A binder for this site on bacterial aminodeoxychorismate synthase component 2 had to recognize a patch of strands and flanking loops where aromatic, small polar and charged side chains lay close together. The chemical problem was to cover the nonpolar surface without stripping water from polar groups and leaving them unpartnered. All structures and binding effects described here were inferred by computation, not observed in experiments.

Target sequence: MKAGISLDVIRHYAGRLPILGVCLGHQAMAQAFGGKVVRAAKVMHGKTSPITHNGEGVFRGLANPLTVTRYHSLVVEPDSLPACFDVTAWSETREIMGIRHRQWDLEGVQFHPESILSEQGHQLLANFLHR

Starting nanobody sequence: EVQLVESGGGLVQPGGSLRLSCVGSGRISRNTMMGWYRQAPGQEPEFLARIFDEDSIVYADSVKGRFTISRDLAKSTVYLQMDYLKPEDTAVYYCNALSFRTGRDAWGQGTQVTVSS

The predicted pose of the binder on its target:
């Protein structure tokens, strides 16, 4: 999936304003810095799955593993993730579920924290707002 | 880079138990996610379990309640206790160590588990 307008926003405001990329925005964030988005091994269509996170950024104080809602056929290719990002979460099948820029207030999550089926979605979003 | 060596595989009867060990060379730290996978001939690899810390453990539905992952950071070792083994658990079992922040990983060469009467 292409994210042309999101890429322009990220490129213009990265390093100037805090940004949280959700799902397509997560993918576009990686792309803006040279990462590749590829087809996922499994298409996720409204399914929940457990993710493992490292408690950083938006994941501060959240349950681990965390059950999240996933709607995606594409993922960021791990080997292509730009060095300016750390991975903050992984799926059970080693797909990137979260990234965080090492210097700037830029974070992305592949899943949908706004979904009622996602654990602690409000807390995750609050962690971004109160960073 | 971490090198991994699995051990503890073998032949066991249905209903039996085995304990697999995976010893890592070099540094296995709190930032290393350890996992167990298996592959039977002609099949895709199957995720079984992973551990990032003592409270962050995930099991596949197919083994939940029968398999237990644990680790000992001081010994750079991760374990898989396998109970109530079934013939369908027959496979080569692989240990994986993943650097959480980067996604760089290492795999062991595998240990054969055969469940047969």
């Amino acid at each position: 999936m292409k994210a042309g307008i999101s890429l322009d926003v990220i490129r213009h405001y990265a390093g100037r304003l805090p940004i949280l990329g959700v799902c397509l925005g997560h993918q576009a964030m990686a792309q803006a810095f040279g990462g590749k988005v590829v087809r996922a091994a499994k298409v996720m269509h409204g399914k929940t799955s457990p993710i493992t996170h490292n408690g950083e950024g938006v994941f501060r104080g959240l349950a681990n593993p965390l059950t999240v809602t996933r709607y995606h056929s594409l993922v960021v290719e791990p080997d292509s993730l730009p060095a300016c990002f750390d991975v903050t979460a992984w799926s059970e099948t080693r797909e990137i579920m979260g990234i965080r820029h090492r210097q700037w207030d830029l974070e992305g999550v592949q899943f949908h924290p706004e979904s009622i089926l996602s654990e602690q979605g409000h807390q995750l979003l609050a962690n971004f707002l109160h960073r | 880079e971490v090198q991994l060596v699995e051990s503890g595989g073998g032949l066991v009867q249905p209903g039996g138990s085995l304990r697999l060990s995976c010893v890592g060379s070099g540094r296995i730290s709190r930032n290393t996610m350890m996992g167990w996978y298996r592959q039977a001939p002609g099949q895709e690899p199957e995720f079984l379990a992973r551990i990032f810390d003592e409270d962050s453990i995930v099991y596949a539905d197919s083994v939940k309640g029968r398999f237990t992952i644990s680790r000992d950071l001081a010994k750079s070792t991760v374990y898989l206790q396998m109970d109530y083994l079934k013939p369908e658990d027959t496979a080569v079992y692989y240990c994986n160590a993943l650097s959480f922040r980067t996604g760089r990983d290492a795999w062991g060469q595998g240990t054969q588990v055969t469940v047969s009467s």

The starting nanobody was the current lead until a variant surpassed it, and every variant was built on, and compared with, the lead at that time.

The first variant was R50S+D55E, in CDR2. Binder R50 had hydrogen-bonded to target T52 and the backbone of S91 and E92, and rested against E92, while binder D55 had grazed target N64 and P65. The modelled interaction got stronger, and both mutations were carried forward. S50 only brushed target T52, and E55 target N64, but the binder's framework Y37 now hydrogen-bonded to the target's E92 backbone and lay against its R94. Removing the long arginine may have let the framework settle closer, although neither mutation was tested alone.

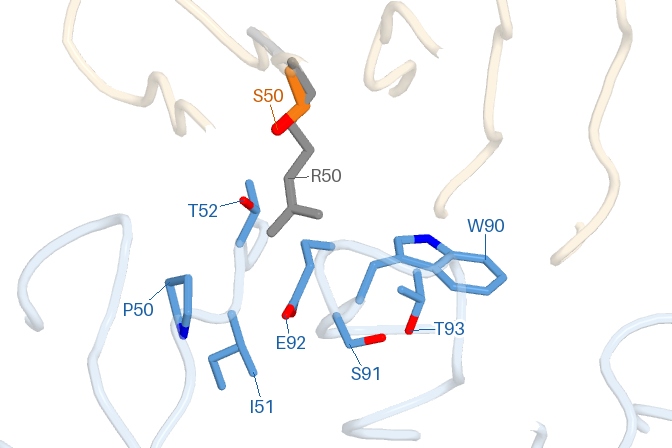
R50S is shown with target P50, I51, T52, W90, S91, E92 and T93, with the old side chain gray, the new one orange and target residues blue. Dashes in these pictures mark polar contacts in a single prediction; the text counts only contacts that most of the models share.

L98D+F100L changed CDR3. Binder L98 had lain against target W90 and R94, while F100 had contacted target T52 to N54 and V87 to W90, with a backbone hydrogen bond to V87. The pair was predicted to impair binding severely. No reliable pose emerged, plausibly because a charge had replaced nonpolar surface and a broad ring had been lost.

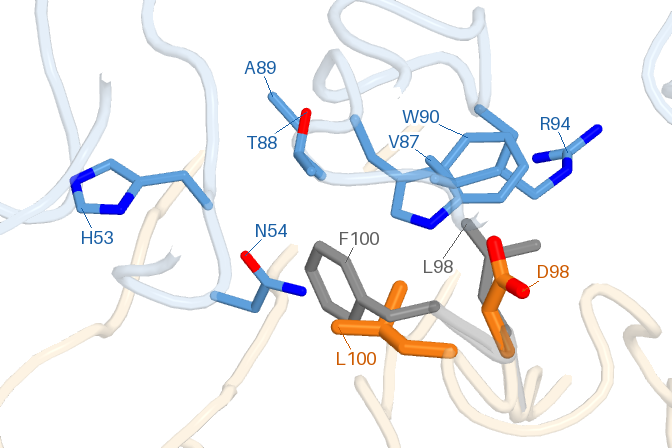
L98D+F100L is overlaid near target H53, N54, V87 to W90, and R94.

N96F+F100Y added a hydroxyl to that same ring and enlarged CDR3 residue N96, which had only grazed target R94. This was expected to hurt greatly, and the binder could not be placed with confidence. Either added group might have crowded the interface.

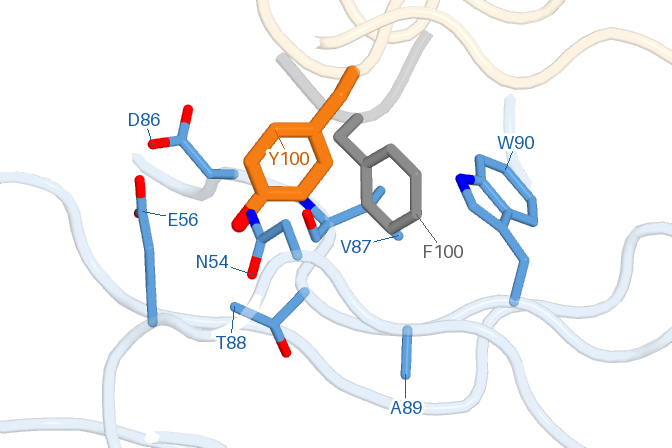
F100Y is overlaid near target N54, E56 and D86 to W90.

In F52M+S99P, the CDR2 phenylalanine had covered target T52 and N54, and the CDR3 serine had brushed target W90. The modelled interaction got weaker. Both replacements kept the same partners, so the contacts did not explain the loss, though a more flexible side chain or proline's constraint on the loop could have contributed.

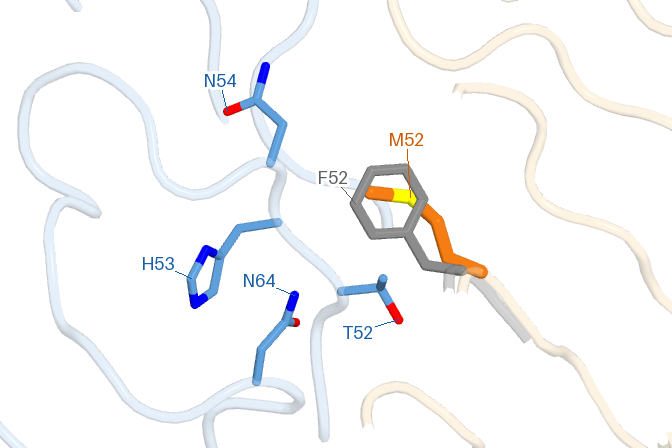
F52M appears beside target T52, H53, N54 and N64.

S99T+G103K altered that serine along with CDR3 residue G103, which had lightly touched target P78, V87 and W90. The combination was predicted to be deleterious. The T99 backbone hydrogen-bonded to target W90, but K103 found no steady partner, and binder S56 lost its hydrogen bond to target N64. One new bond may thus have come at the price of another.

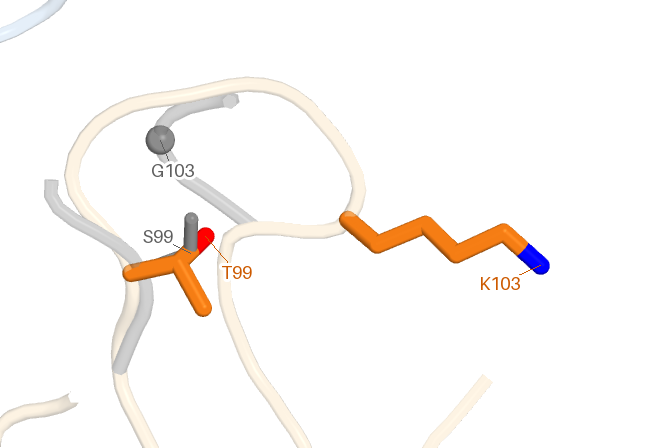
S99T+G103K is shown with no target residue close enough to draw.

E55R+L98Y reversed a CDR2 charge at the fringe of target N64 and replaced the leucine that had rested on target W90 and R94. The modelled interaction became far weaker, with no dependable pose. Tyrosine may have been too bulky for the leucine's place, but the charge reversal could also have been responsible.

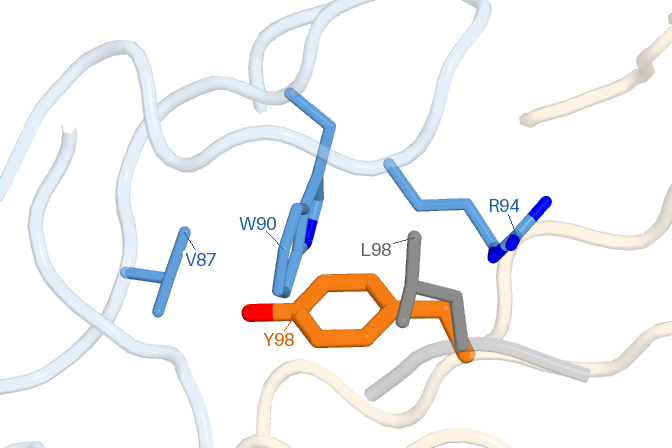
L98Y is overlaid near target V87, W90 and R94.

S29T added a methyl group to a CDR1 residue that had made no steady contact with the target. It was predicted to improve binding, and the current lead became R50S+D55E+S29T. Threonine made no steady contact either, so any benefit was presumably indirect, perhaps through the shape of the loop.

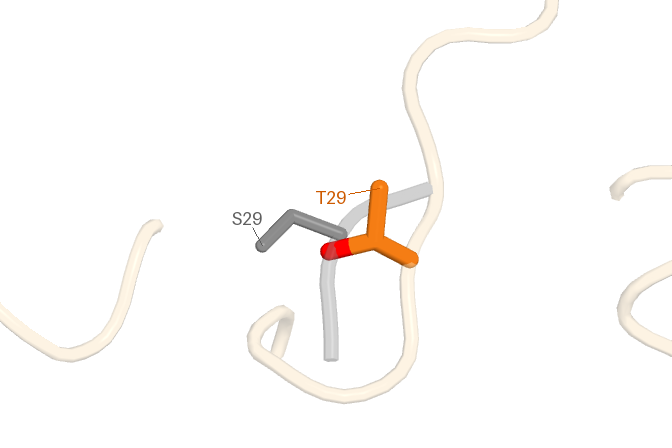
S29T is shown with no target residue near enough to include.

F100V+R101F changed neighbouring CDR3 residues. Binder F100 had spanned target T52 to N54 and T88 to W90, while R101 had formed salt bridges with target E56 and D86 and a backbone hydrogen bond with V87. The variant was predicted to be strongly deleterious and gave no trustworthy pose. Valine probably could not cover the same area, and phenylalanine offered the acids no countercharge.

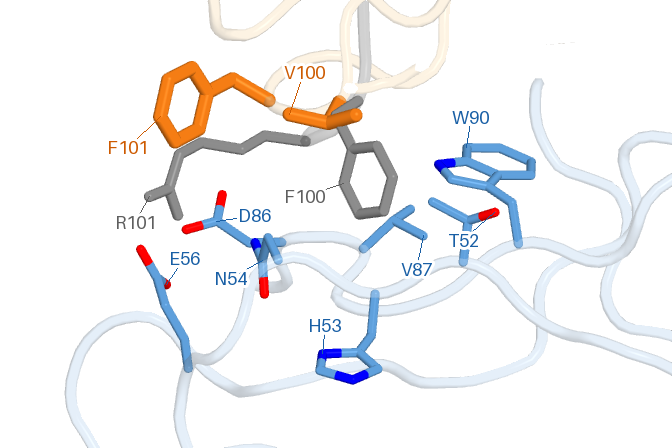
F100V+R101F is overlaid near target T52 to N54, E56, D86, V87 and W90.

V58Y enlarged a CDR2 valine that had sat against target P50 and P65. It was expected to hurt. The pose shifted, with Y58 contacting target H53 and N64 and hydrogen-bonding to the G55 backbone. Despite some other new contacts, binder M33 left target T52 and W90, binder Y37 left target R94, and binder D53 approached the like charge of target E56. The ring was apparently too large for the seat on the prolines.

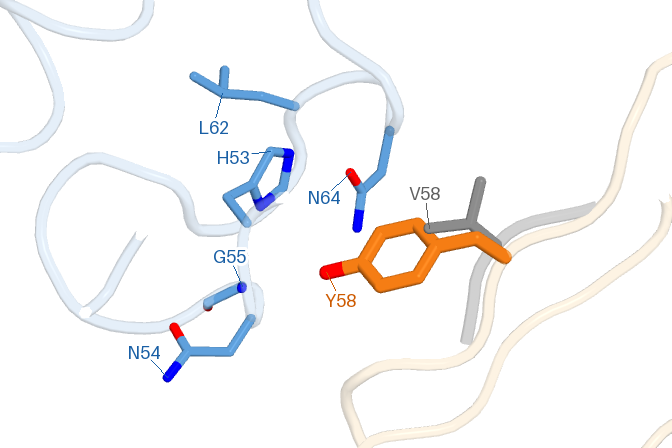
V58Y appears with target H53, N54, G55, L62 and N64.

F100W enlarged the CDR3 ring lying across target T52 to N54 and T88 to W90. The modelled interaction got much weaker. Tryptophan kept those partners, added target V87 and hydrogen-bonded to its backbone. However, binder R101 lost its own backbone bond to V87 and its packing against target D86, and binder Y37 came away from target R94. The larger ring seemed to gain contacts at the expense of the surrounding interface.

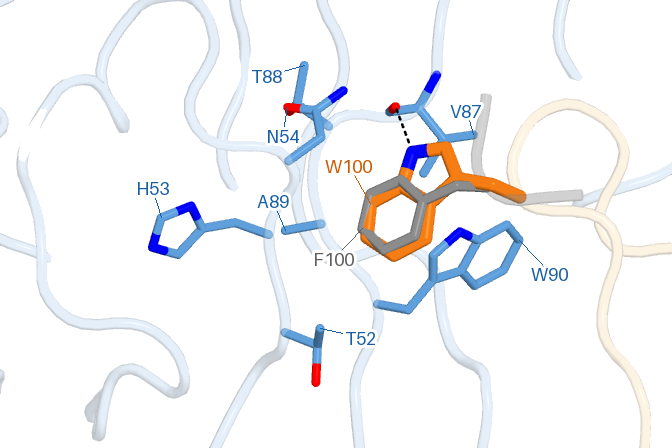
F100W is shown among target T52 to N54 and V87 to W90.

In G103H+D105A, the CDR3 glycine had skimmed target W90, and the aspartate had formed a salt bridge with target R94. The pair was predicted to impair binding greatly. H103 met target L81 and V87 and hydrogen-bonded to the F85 backbone, but A105 had no steady partner, and the backbone bond to target V87 passed from binder R101 to F100. The new contacts apparently did not offset the lost ion pair and rearranged loop.

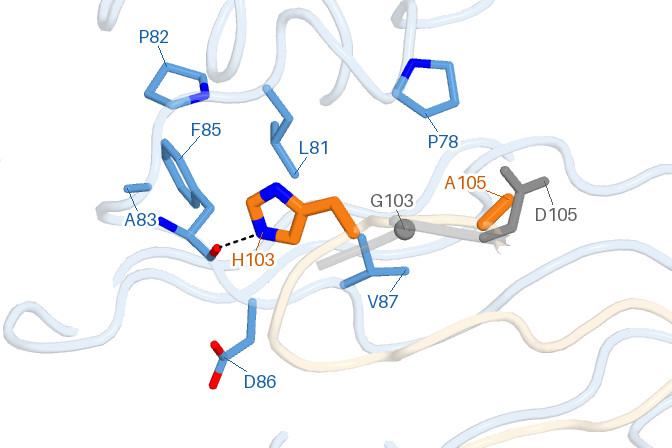
G103H+D105A appears with target P78, L81, P82, A83, F85, D86 and V87.

F52Y+L98E made two binder side chains more polar, one that had covered target T52 and N54 and one that had met target W90 and R94. This was expected to hurt badly, and no pose could be assigned confidently. Glutamate might seem a match for R94, but burying it beside W90 could have cost more than pairing returned. The tyrosine's share was unresolved.

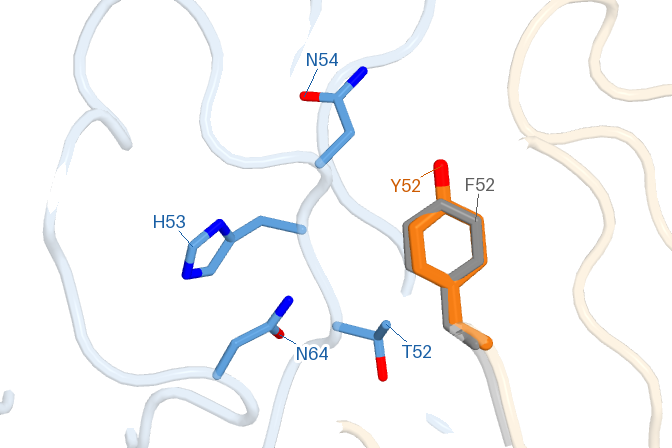
F52Y is overlaid near target T52, H53, N54 and N64.

N96Q+L98V lengthened the CDR3 amide that had grazed target R94 and shortened the leucine against target W90 and R94. The modelled interaction weakened sharply. The binder adopted a different pose, in which neither new residue held a steady contact. Valine may have lacked the necessary reach, though its effect was not isolated.

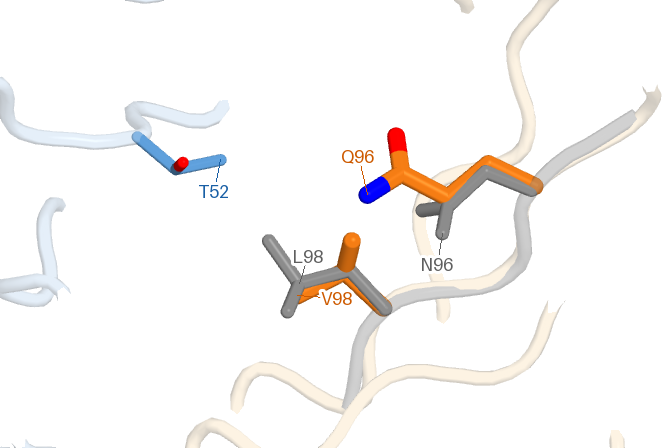
N96Q+L98V is shown with target T52.

L98H+F100L replaced the CDR3 leucine and phenylalanine that had both contacted target W90, along with their respective neighbours around target R94 and T52. It was predicted to be highly deleterious. Without a reliable pose, a poorer nonpolar fit around W90 remained only a likely explanation.

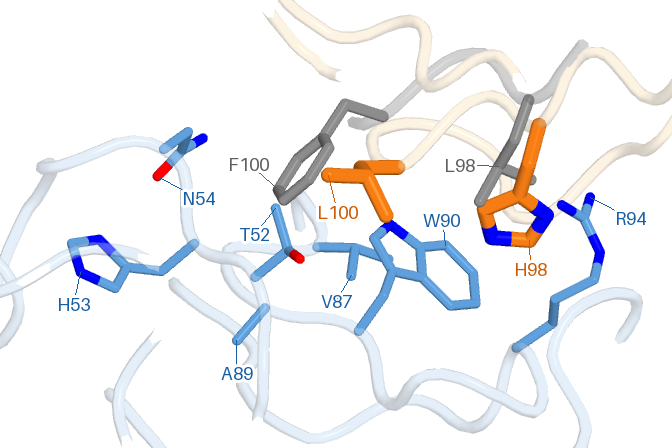
L98H+F100L is overlaid near target T52 to N54, V87, A89, W90 and R94.

I57Y put a ring at a CDR2 position that had made only glancing contact with target P65. It was predicted to be roughly neutral, and the current lead was kept. Tyrosine touched P65 just as lightly, suggesting that this side chain lay largely outside the interface.

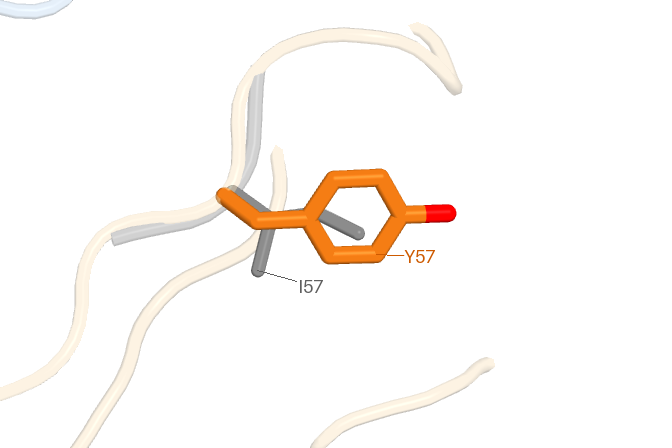
I57Y is shown with no target residue within drawing distance.

D105S removed the CDR3 charge that had paired with target R94. The modelled interaction got far weaker. Serine made no steady target contact, and binder V58 lost its contact with target P50. As a single mutation, this gave the clearest indication that the salt bridge mattered.

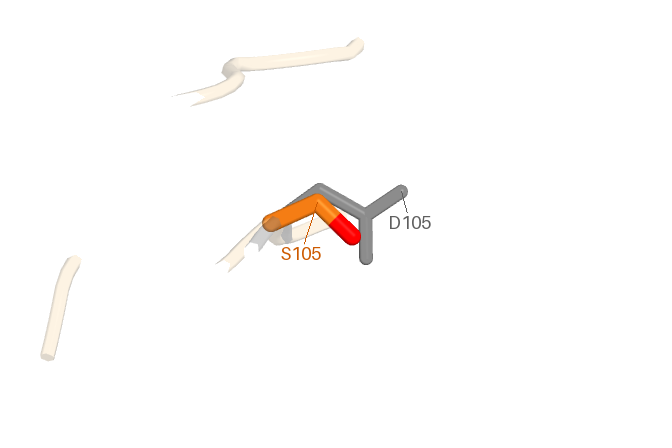
D105S appears with no target residue close enough to draw.

V58R placed a long, charged side chain where the CDR2 valine had met target P50 and P65. It was predicted to impair binding severely. The binder took a different pose, with R58 lying against target N64 and hydrogen-bonding to its backbone. As with tyrosine, a large polar group seemed ill suited to the prolines.

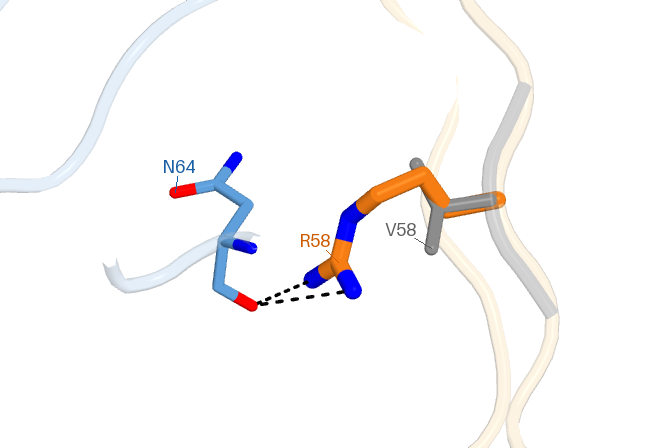
V58R is shown beside target N64.

E55R+D105N replaced two binder acids, one that had brushed target N64 and P65 and one that had paired with target R94. The variant was expected to hurt greatly and yielded no dependable pose. Asparagine kept aspartate's shape without its charge, so the loss fitted the other results at 105, although E55R may have contributed.

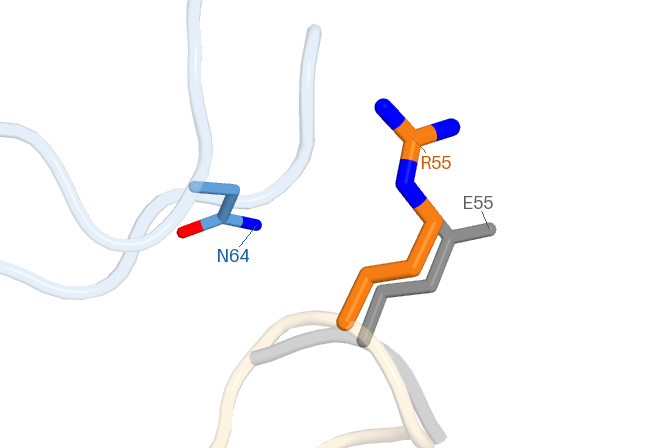
E55R is overlaid near target N64.

The best design overall was S29T+R50S+D55E. Its interface was confidently modelled, and it was predicted to bind far better than the starting nanobody.

Final sequence: EVQLVESGGGLVQPGGSLRLSCVGSGRITRNTMMGWYRQAPGQEPEFLASIFDEESIVYADSVKGRFTISRDLAKSTVYLQMDYLKPEDTAVYYCNALSFRTGRDAWGQGTQVTVSS

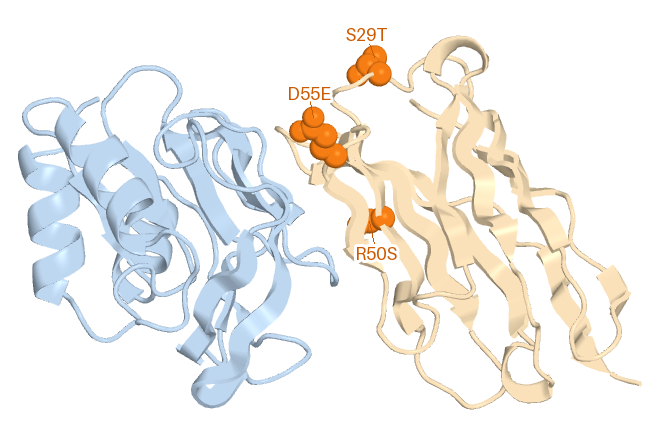
The whole final complex is shown with the target pale blue, the binder pale orange and the side chains that differ from the start as orange spheres.

The predictions favored a closely fitted nonpolar centre in CDR3, flanked by complementary charges. That meant phenylalanine at binder position 100, across target T52 to N54 and T88 to W90, and leucine at 98, against target W90 and R94. Binder R101 faced target E56 and D86, and binder D105 paired with target R94. Single mutations supported F100 and D105, whereas L98 and R101 were changed only in combinations.

Around this centre, the models favored a compact valine at binder position 58 against the target's prolines, with binder M33, F47, F52 and S56 left in place. They also preferred the small S50 together with E55, and threonine at 29, in a design whose framework Y37 and W107 both reached target R94. They disfavored enlarging positions 58 or 100, removing the charge at 105, and every variant that replaced L98. New local contacts did not improve predicted binding when they came with a displaced pose or a disturbed CDR3.